Shaping a minibinder for a Leifsonia shinshuensis ABM domain

The target is an ABM domain-containing protein from Leifsonia shinshuensis, or possibly one domain of it: MSVIVVMKVPVDVDVFMRTLTERADEYERMQALAQAAGGRSHRYATGDGSGFLIDEWTSVDAFKGFFRRDDVVAFMASVGVDTDAERLILIGDAIDSPDRYDLNPAPATARLATTAAPGGASTAP

The starting design is a 66-residue minibinder: SRSRLRIFVIPPGEGGPAWPDAMDRAEAEAARSLDPDDPVYVARRPDDASPEDRALVERVVALARR

Structure prediction before any mutation:
């Protein structure tokens, strides 16, 4: 049975927010690793000097297995997370409901893989 | 068979590879005193948490029990 996980951890919010843009390819790499390990959805939030993730995982064991990886811990530290600080974890069973939906995608200004096309090959006639 | 909100406080210094074992131990200990009428399952007592996280957990528990 899949689970919904909320994890709260202290973070340098300015560093974290900057890295979302400047290091987007590393976040995309983490997304691929998470999906391969059983991550089913992933969102961030910030507040009160903390970072939050709100995830769905195939199991608690999959969640634990991913976040104990040395490369994941190192990545979290590099983007401003205090990986040695106290963290709060809330876990509930995921349930289906007839009103479940996602209003996607994230706003275009927040998209990680925004492609910057070179100036067009348009030639003056 | 009732789903519960599970709450864990992971202490400082256990954020690396050891934290899943600490979480499992806390869950096993909390399960021995599980109240079937309580919709919230706190795997580690709030007294073990920082003042900030303790206050947050207390607010979440109060809301969940309404």
């Amino acid at each position: 049975m899949s689970v919904i996980v909320v994890m709260k951890v202290p973070v340098d919010v300015d560093v974290f927010m900057r890295t979302l843009t400047e290091r987007a390819d590393e976040y995309e790499r983490m997304q691929a690793l998470a999906q391969a390990a059983g991550g089913r959805s992933h969102r961030y939030a910030t507040g009160d000097g903390s970072g939050f993730l709100i995830d769905e995982w195939t199991s608690v064991d999959a969640f634990k297995g991913f976040f104990r990886r040395d490369d994941v811990v190192a990545f979290m530290a590099s983007v401003g997370v205090d990986t040695d600080a106290e963290r709060l974890i809330l876990i509930g069973d995921a349930i289906d409901s007839p009103d479940r939906y996602d209003l996607n995608p994230a706003p275009a200004t927040a998209r990680l893989a925004t492609t910057a096309a070179p100036g067009g090959a348009s030639t003056a006639p | 068979s009732r789903s519960r909100l599970r709450i864990f406080v992971i202490p400082p210094g256990e954020g690396g590879p050891a934290w899943p074992d600490a979480m499992d131990r806390a869950e096993a200990e909390a399960a021995r005193s599980l109240d079937p009428d309580d919709p919230v399952y706190v795997a580690r007592r709030p007294d073990d948490a920082s003042p900030e996280d303790r206050a947050l957990v207390e607010r979440v528990v109060a809301l969940a029990r309404r």

The binder's first strand pairs with a target strand through backbone hydrogen bonds to Arg87, Ile89 and Ile91. Its first helix lies against the target's Phe63, Lys64, Phe67 and Arg68, while its second meets the target's Lys8, Glu86 and Leu88. Every structure and outcome here comes from computation, with nothing measured at the bench.

Is a variant with P12Y, P17E and M23Y predicted to bind more tightly than the starting design? No, binding is weaker, and it has no reliable pose. The binder's loop residue Pro12 originally touches the target's Glu86, Pro17 grazes Arg68 and Asp70, and helical Met23 rests against Lys64. Losing two prolines may loosen the loop, though any of the mutations could be responsible.

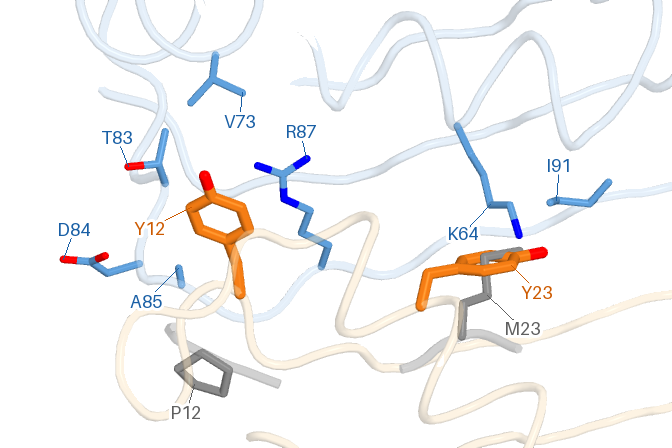
M23Y and P12Y near the target's Lys64, Asp84 and Arg87, with old side chains gray, new ones orange and target residues blue. Each close-up shows one of several predicted models, with close polar atoms joined by dashes; a bond that most other predictions lack is treated as absent in the text.

Does predicted binding survive D48P intact? No, it weakens, and the binder's placement becomes uncertain. Its Asp48 only brushes the target's Glu86, so the cost may come from proline restricting the loop's backbone.

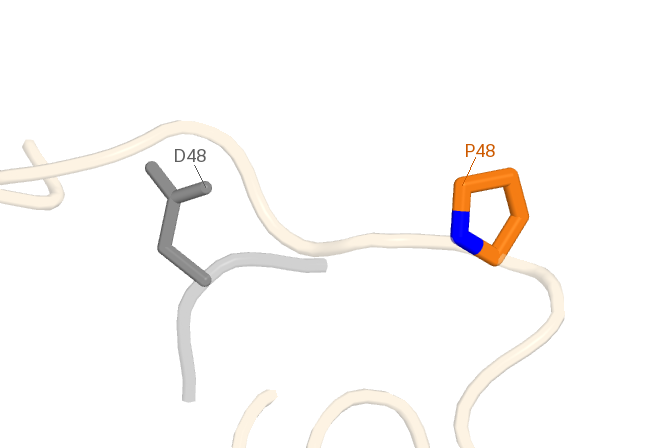
D48P laid onto the earlier design's pose, with no target residue close enough to draw.

Is F8Y a help, a hindrance or neither? Neither, the prediction says. Like the phenylalanine, the binder's Tyr8 hydrogen-bonds through its backbone to the target's Ile89 and lies against Ile89 and Ile91. The ring seems to do the packing, with or without a hydroxyl.

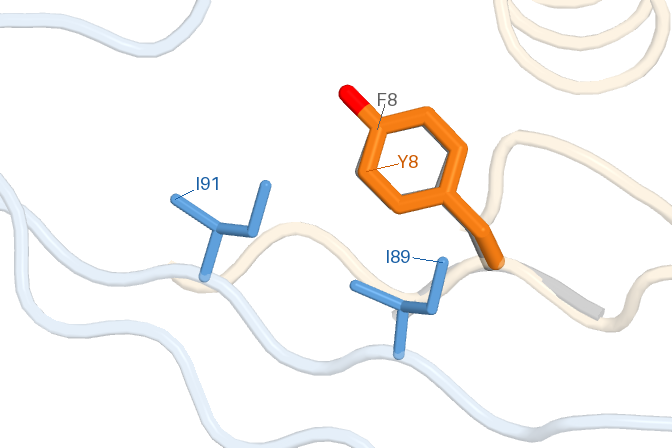
F8Y beside the target's Ile89 and Ile91.

Do L5Q and D48E rate as positive, negative or null for predicted affinity? Negative, with no dependable pose. The binder's Leu5, in the first strand, only skims the target's Leu90 and Ile91, as Asp48 does Glu86. Polar glutamine may suit that greasy spot poorly, but these light contacts settle little.

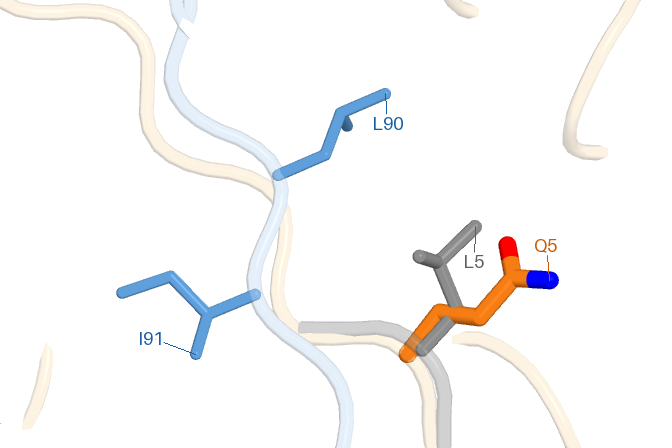
L5Q beside the target's Leu90 and Ile91.

What do R6Y, A49F and S50D do to binding? It is predicted to weaken, and no clear pose emerges. The binder gives up Arg6's salt bridge to the target's Asp93 and puts a bulky ring at loop position 49. Its Ser50, which hydrogen-bonds to the target's Glu86, becomes an acid that could repel that partner.

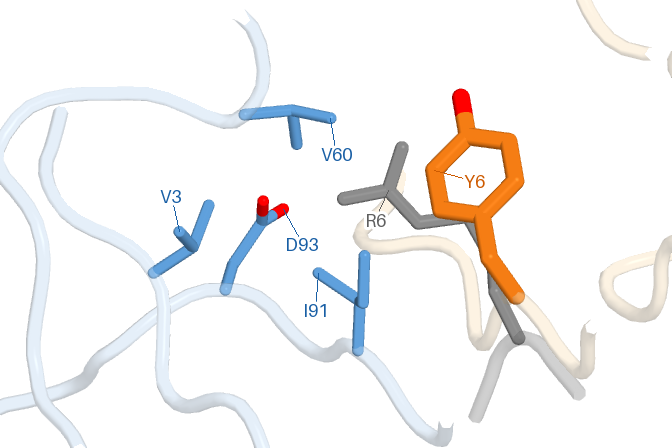
R6Y among the target's Val3, Val60, Ile91 and Asp93.

Which way does predicted affinity move with W19F? Upward, making this the best design so far. In the binder's first helix, Trp19 touches the target's Phe63, Lys64, Phe67 and Ile89. Phe19 lets go of Lys64, keeps the rest and reaches Met7 and Arg87. The binder's Pro17 also meets the target's Val73, its Met23 meets Phe63, and its Glu27 forms a salt bridge with Lys64. The smaller ring probably lets the helix settle better against this hydrophobic patch.

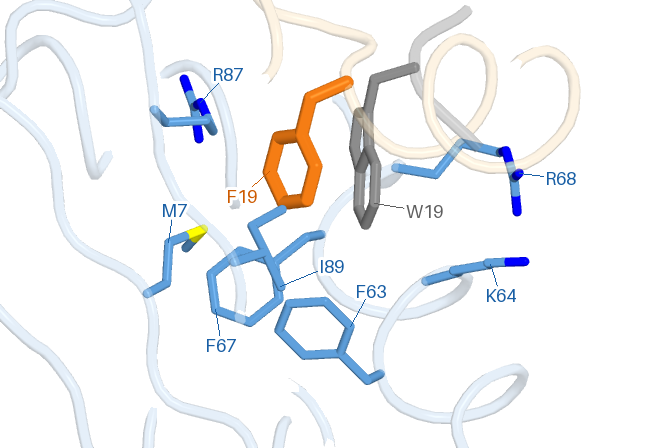
W19F among the target's Met7, Phe63, Phe67, Arg87 and Ile89.

Do L5I and A43G tighten predicted binding over the W19F design? No, it is essentially unchanged. The binder's Ile5 grazes the target's Ile91 much as the leucine does, and position 43, in the second strand, has no lasting target contact either way.

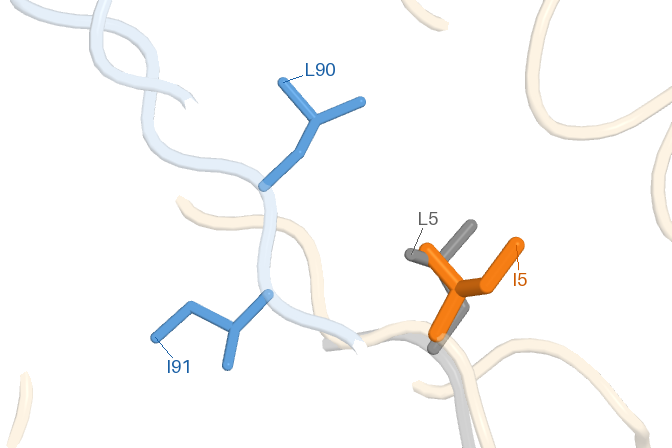
L5I next to the target's Leu90 and Ile91.

Does binding hold up under A49V, D53N and V60I? Yes, it is predicted to improve, and all three are carried forward. In the binder's second helix, Asp53 forms a salt bridge with the target's Lys8 but sits close to the like-charged Glu86. Neutral Asn53 hydrogen-bonds to both, plausibly relieving the repulsion, though it is not tested alone. The binder's Val49 and Ile60 only brush the target's Glu86 and Leu90 respectively, and its Gly15 gains a backbone hydrogen bond to Arg87.

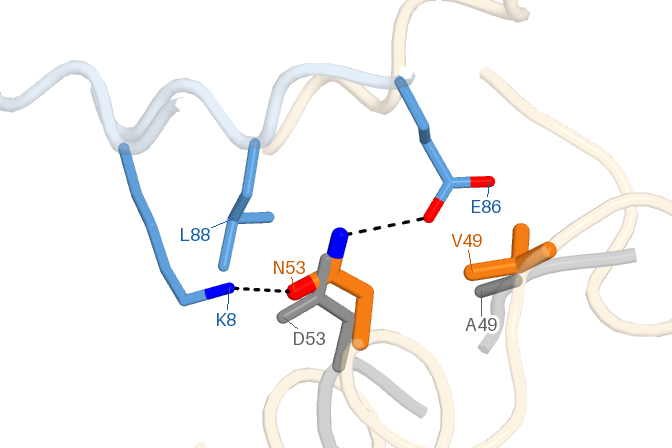
D53N and A49V by the target's Lys8, Glu86 and Leu88.

What is the verdict on L5F, P12L and D24N? A hindrance to predicted binding. The binder's Phe5 adds the target's Ile91 to its contact with Leu90, but Leu12 only skims Glu86, where the proline sat snugly. Asn24 trades a salt bridge with the target's Lys64 for a hydrogen bond. Those losses may outweigh the extra packing.

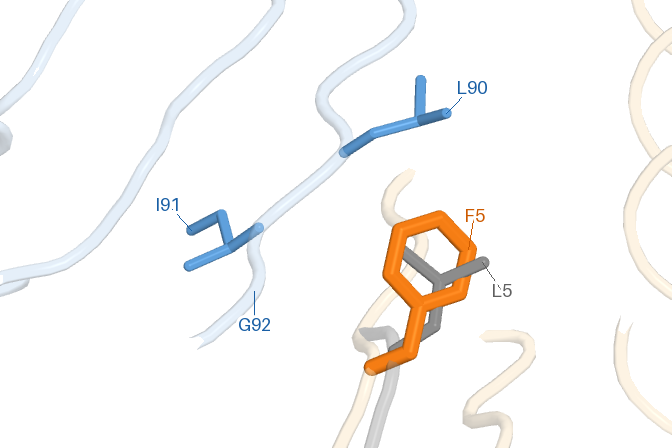
L5F alongside the target's Leu90, Ile91 and Gly92.

Are F8Q and N53Q positive, negative or null? Strongly negative for predicted affinity. The binder's Gln8 keeps its backbone bond but loses the ring's packing against the target's Ile89 and Ile91. Gln53, one carbon longer than asparagine, still touches the target's Glu86 but no longer hydrogen-bonds to it or Lys8. Either loss could matter.

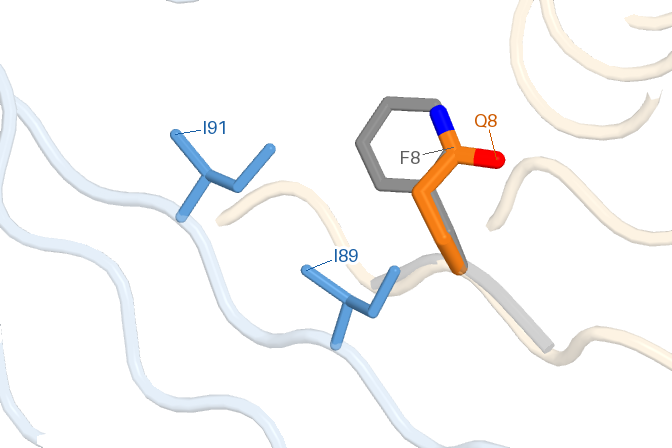
F8Q facing the target's Ile89 and Ile91.

What follows from L5F, I7H and L56E? Predicted binding becomes much weaker, with no trustworthy pose. The binder's Leu5 and Ile7 lie by the target's Leu90, and its Leu56 covers Lys8 and Leu88. Histidine and glutamate probably fit poorly along this largely nonpolar face.

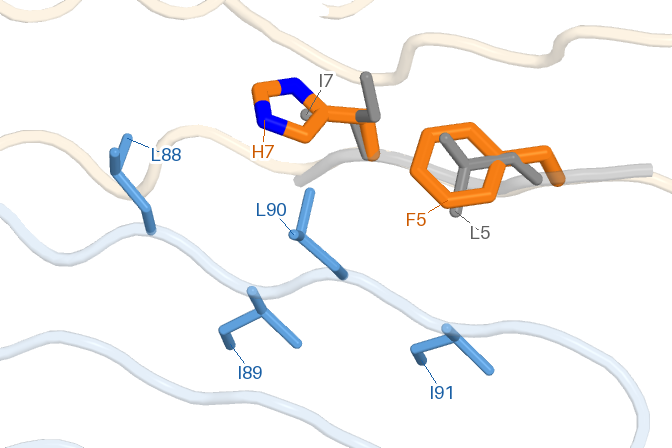
L5F and I7H along the target's Leu88, Ile89, Leu90 and Ile91.

Where does R66Q take predicted affinity? Nowhere; it stays about level. This residue ends the binder chain and makes no sustained target contact in either form.

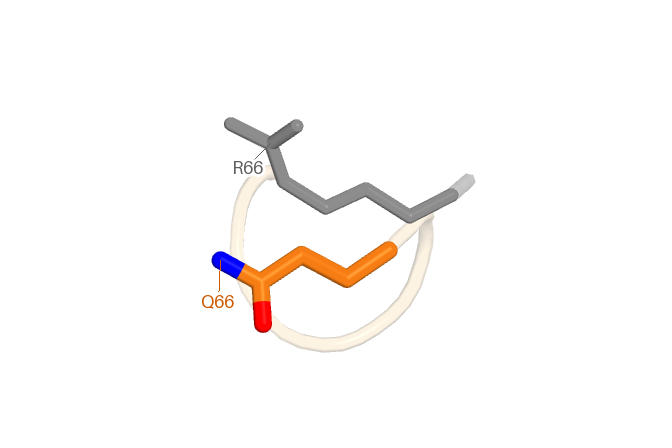
R66Q, with no target residue near enough to show.

Does the variant with Y41M and R44M bind more tightly than the best design so far? Yes, much more tightly in the prediction, and both mutations are kept. Neither position, in the binder's second strand and the following loop, steadily touches the target before or after. The binder's Ile60 gains packing against the target's Leu90, while its Phe8 loses side-chain contact with Ile89 and its Ile10 with Arg87. These shifts do not explain the gain, which may arise within the binder's own fold.

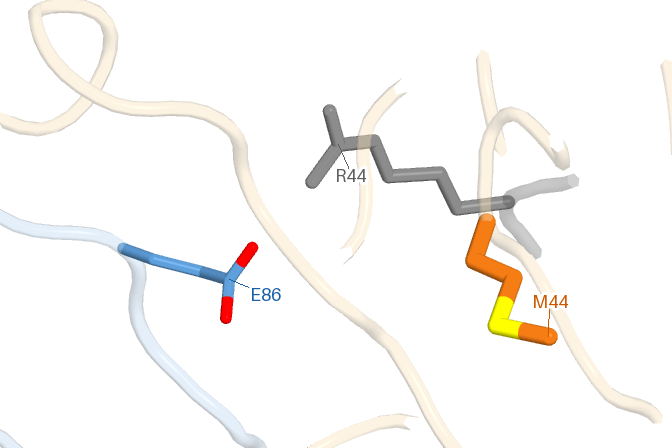
R44M with the target's Glu86.

Does predicted binding come through I7F, G15E and F19Y intact? No, it weakens sharply and the pose becomes unreliable. The binder gains bulk at Ile7, against the target's Leu90, and loses flexibility at Gly15, whose backbone bonds to Arg87. Tyr19 would also bring a hydroxyl to the patch around the target's Phe63 and Phe67. Any of these could be costly.

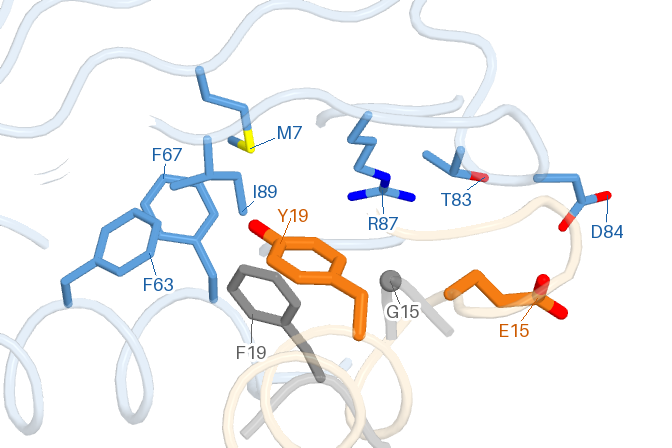
F19Y and G15E near the target's Phe63, Phe67, Asp84 and Arg87.

Do I7L, F8Y and F19I help or hinder? They greatly hinder predicted binding. The binder's Leu7 still meets the target's Leu90, and Tyr8 touches Ile89 as well as Ile91. Ile19, however, contacts only the target's Arg87, abandoning Phe63, Lys64, Phe67 and Ile89. Since F8Y is neutral alone in the starting design, the missing ring at 19 is the likeliest cause.

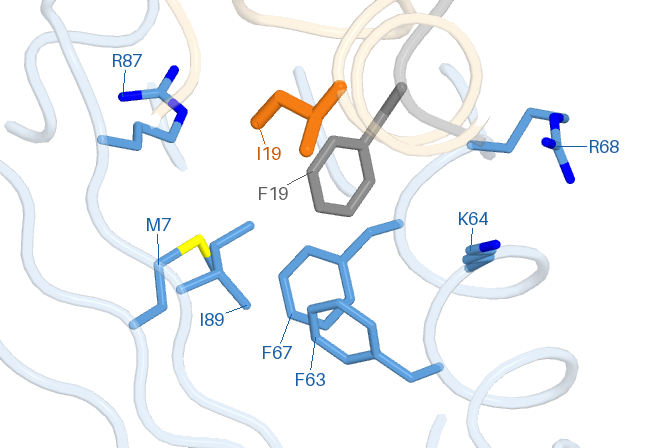
F19I amid the target's Phe63, Lys64, Phe67, Arg87 and Ile89.

How do F8Y and P20I rate for predicted affinity? Negative. The binder's Tyr8 again adds the target's Ile89, and Ile20 adds Phe67 to the proline's contacts with Lys64 and Arg68. Yet the binder's Phe19 and Met23 slip off Lys64, and Gly15 loses its bond to Arg87. Pro20 may help position the first helix.

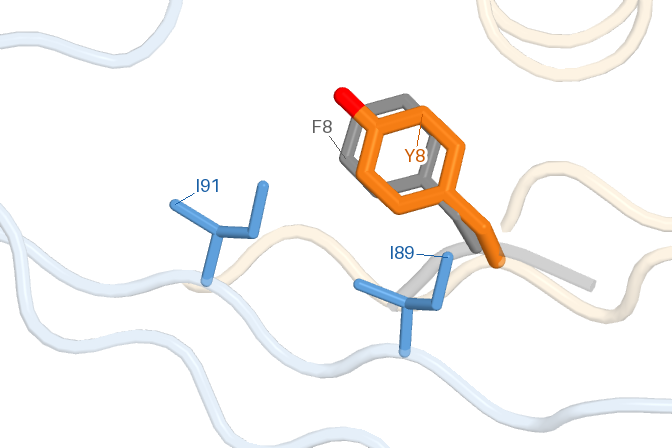
F8Y against the target's Ile89 and Ile91.

What consequence do P17R and N53D have? Modelled binding becomes far weaker. The binder's Arg17 forms a salt bridge with the target's Asp70, in place of the proline's backbone bond to Arg68. Asp53 regains its salt bridge with the target's Lys8 but again crowds Glu86, and the binder's Glu52 loses its own bridge to Lys8. This fits a preference for neutral asparagine, though the lost proline may contribute.

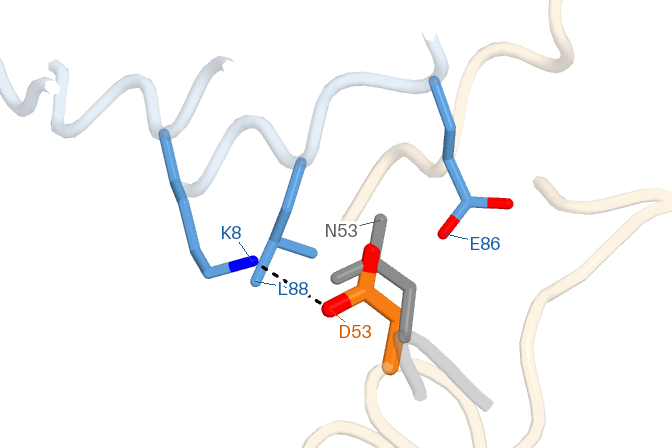
N53D beside the target's Lys8, Glu86 and Leu88.

In which direction does V49I move predicted affinity? Downward. Both side chains in this binder loop only graze the target's Glu86, so the contacts offer no explanation.

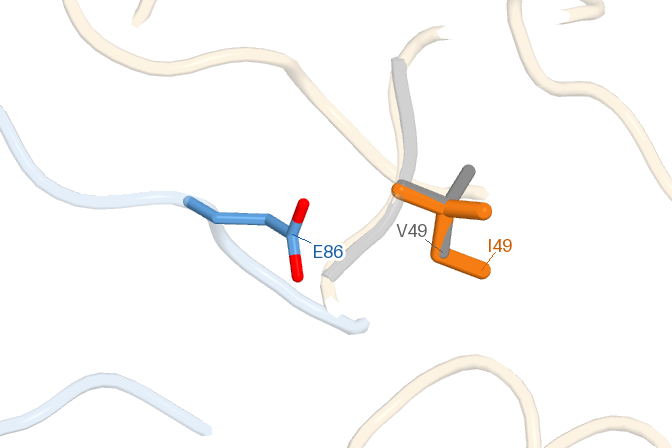
V49I near the target's Glu86.

Is the G13V variant expected to bind more tightly? No, more weakly. The binder's Val13 keeps the backbone bond to the target's Asp84, but its Gly15 loses the bond to Arg87, Phe19 shifts away from Lys64, and Leu56 leaves Leu88. The loop may need a shape that glycine adopts more easily.

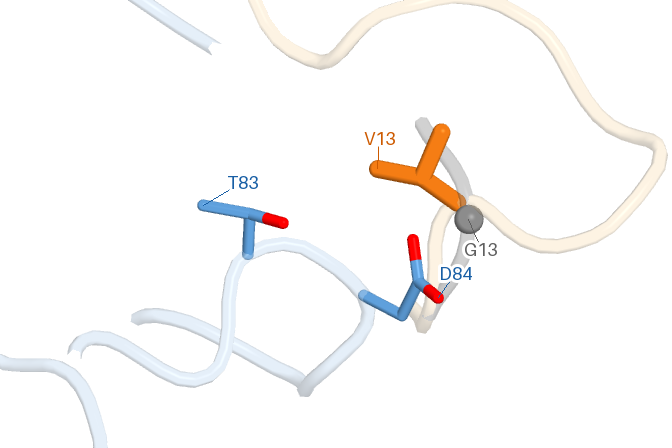
G13V next to the target's Thr83 and Asp84.

The best design overall carries W19F, Y41M, R44M, A49V, D53N and V60I. It has a confidently modelled interface and is predicted to bind far better than the start: SRSRLRIFVIPPGEGGPAFPDAMDRAEAEAARSLDPDDPVMVAMRPDDVSPENRALVERIVALARR

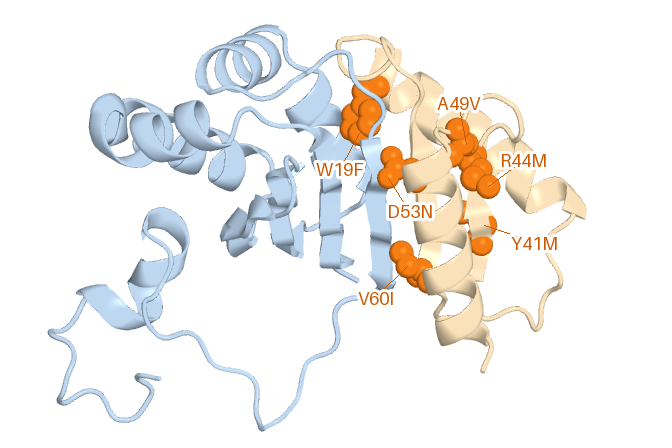
The final complex, with the target pale blue, the binder pale orange and side chains that differ from the start as orange spheres.

For this target, the predictions favor a binder strand paired with Arg87, Ile89 and Ile91, carrying an aromatic ring at position 8. At binder position 19, phenylalanine suits the target's Phe63, Phe67 and Ile89 better than tryptophan does. Evidence from combined mutations supports neutral Asn53 between the target's Lys8 and Glu86, Ser50 bonding to Glu86, Asp24 pairing with Lys64, and nonpolar side chains at 7 and 56 against Leu90 and Leu88. The predictions also favor Gly13, Val49 and the pair of methionines at 41 and 44, although that pair has no steady target contact. They caution against acids facing the target's Glu86, polar groups on its hydrophobic patches, proline at binder position 48, and replacing the prolines and glycines that lead into the binder's first helix.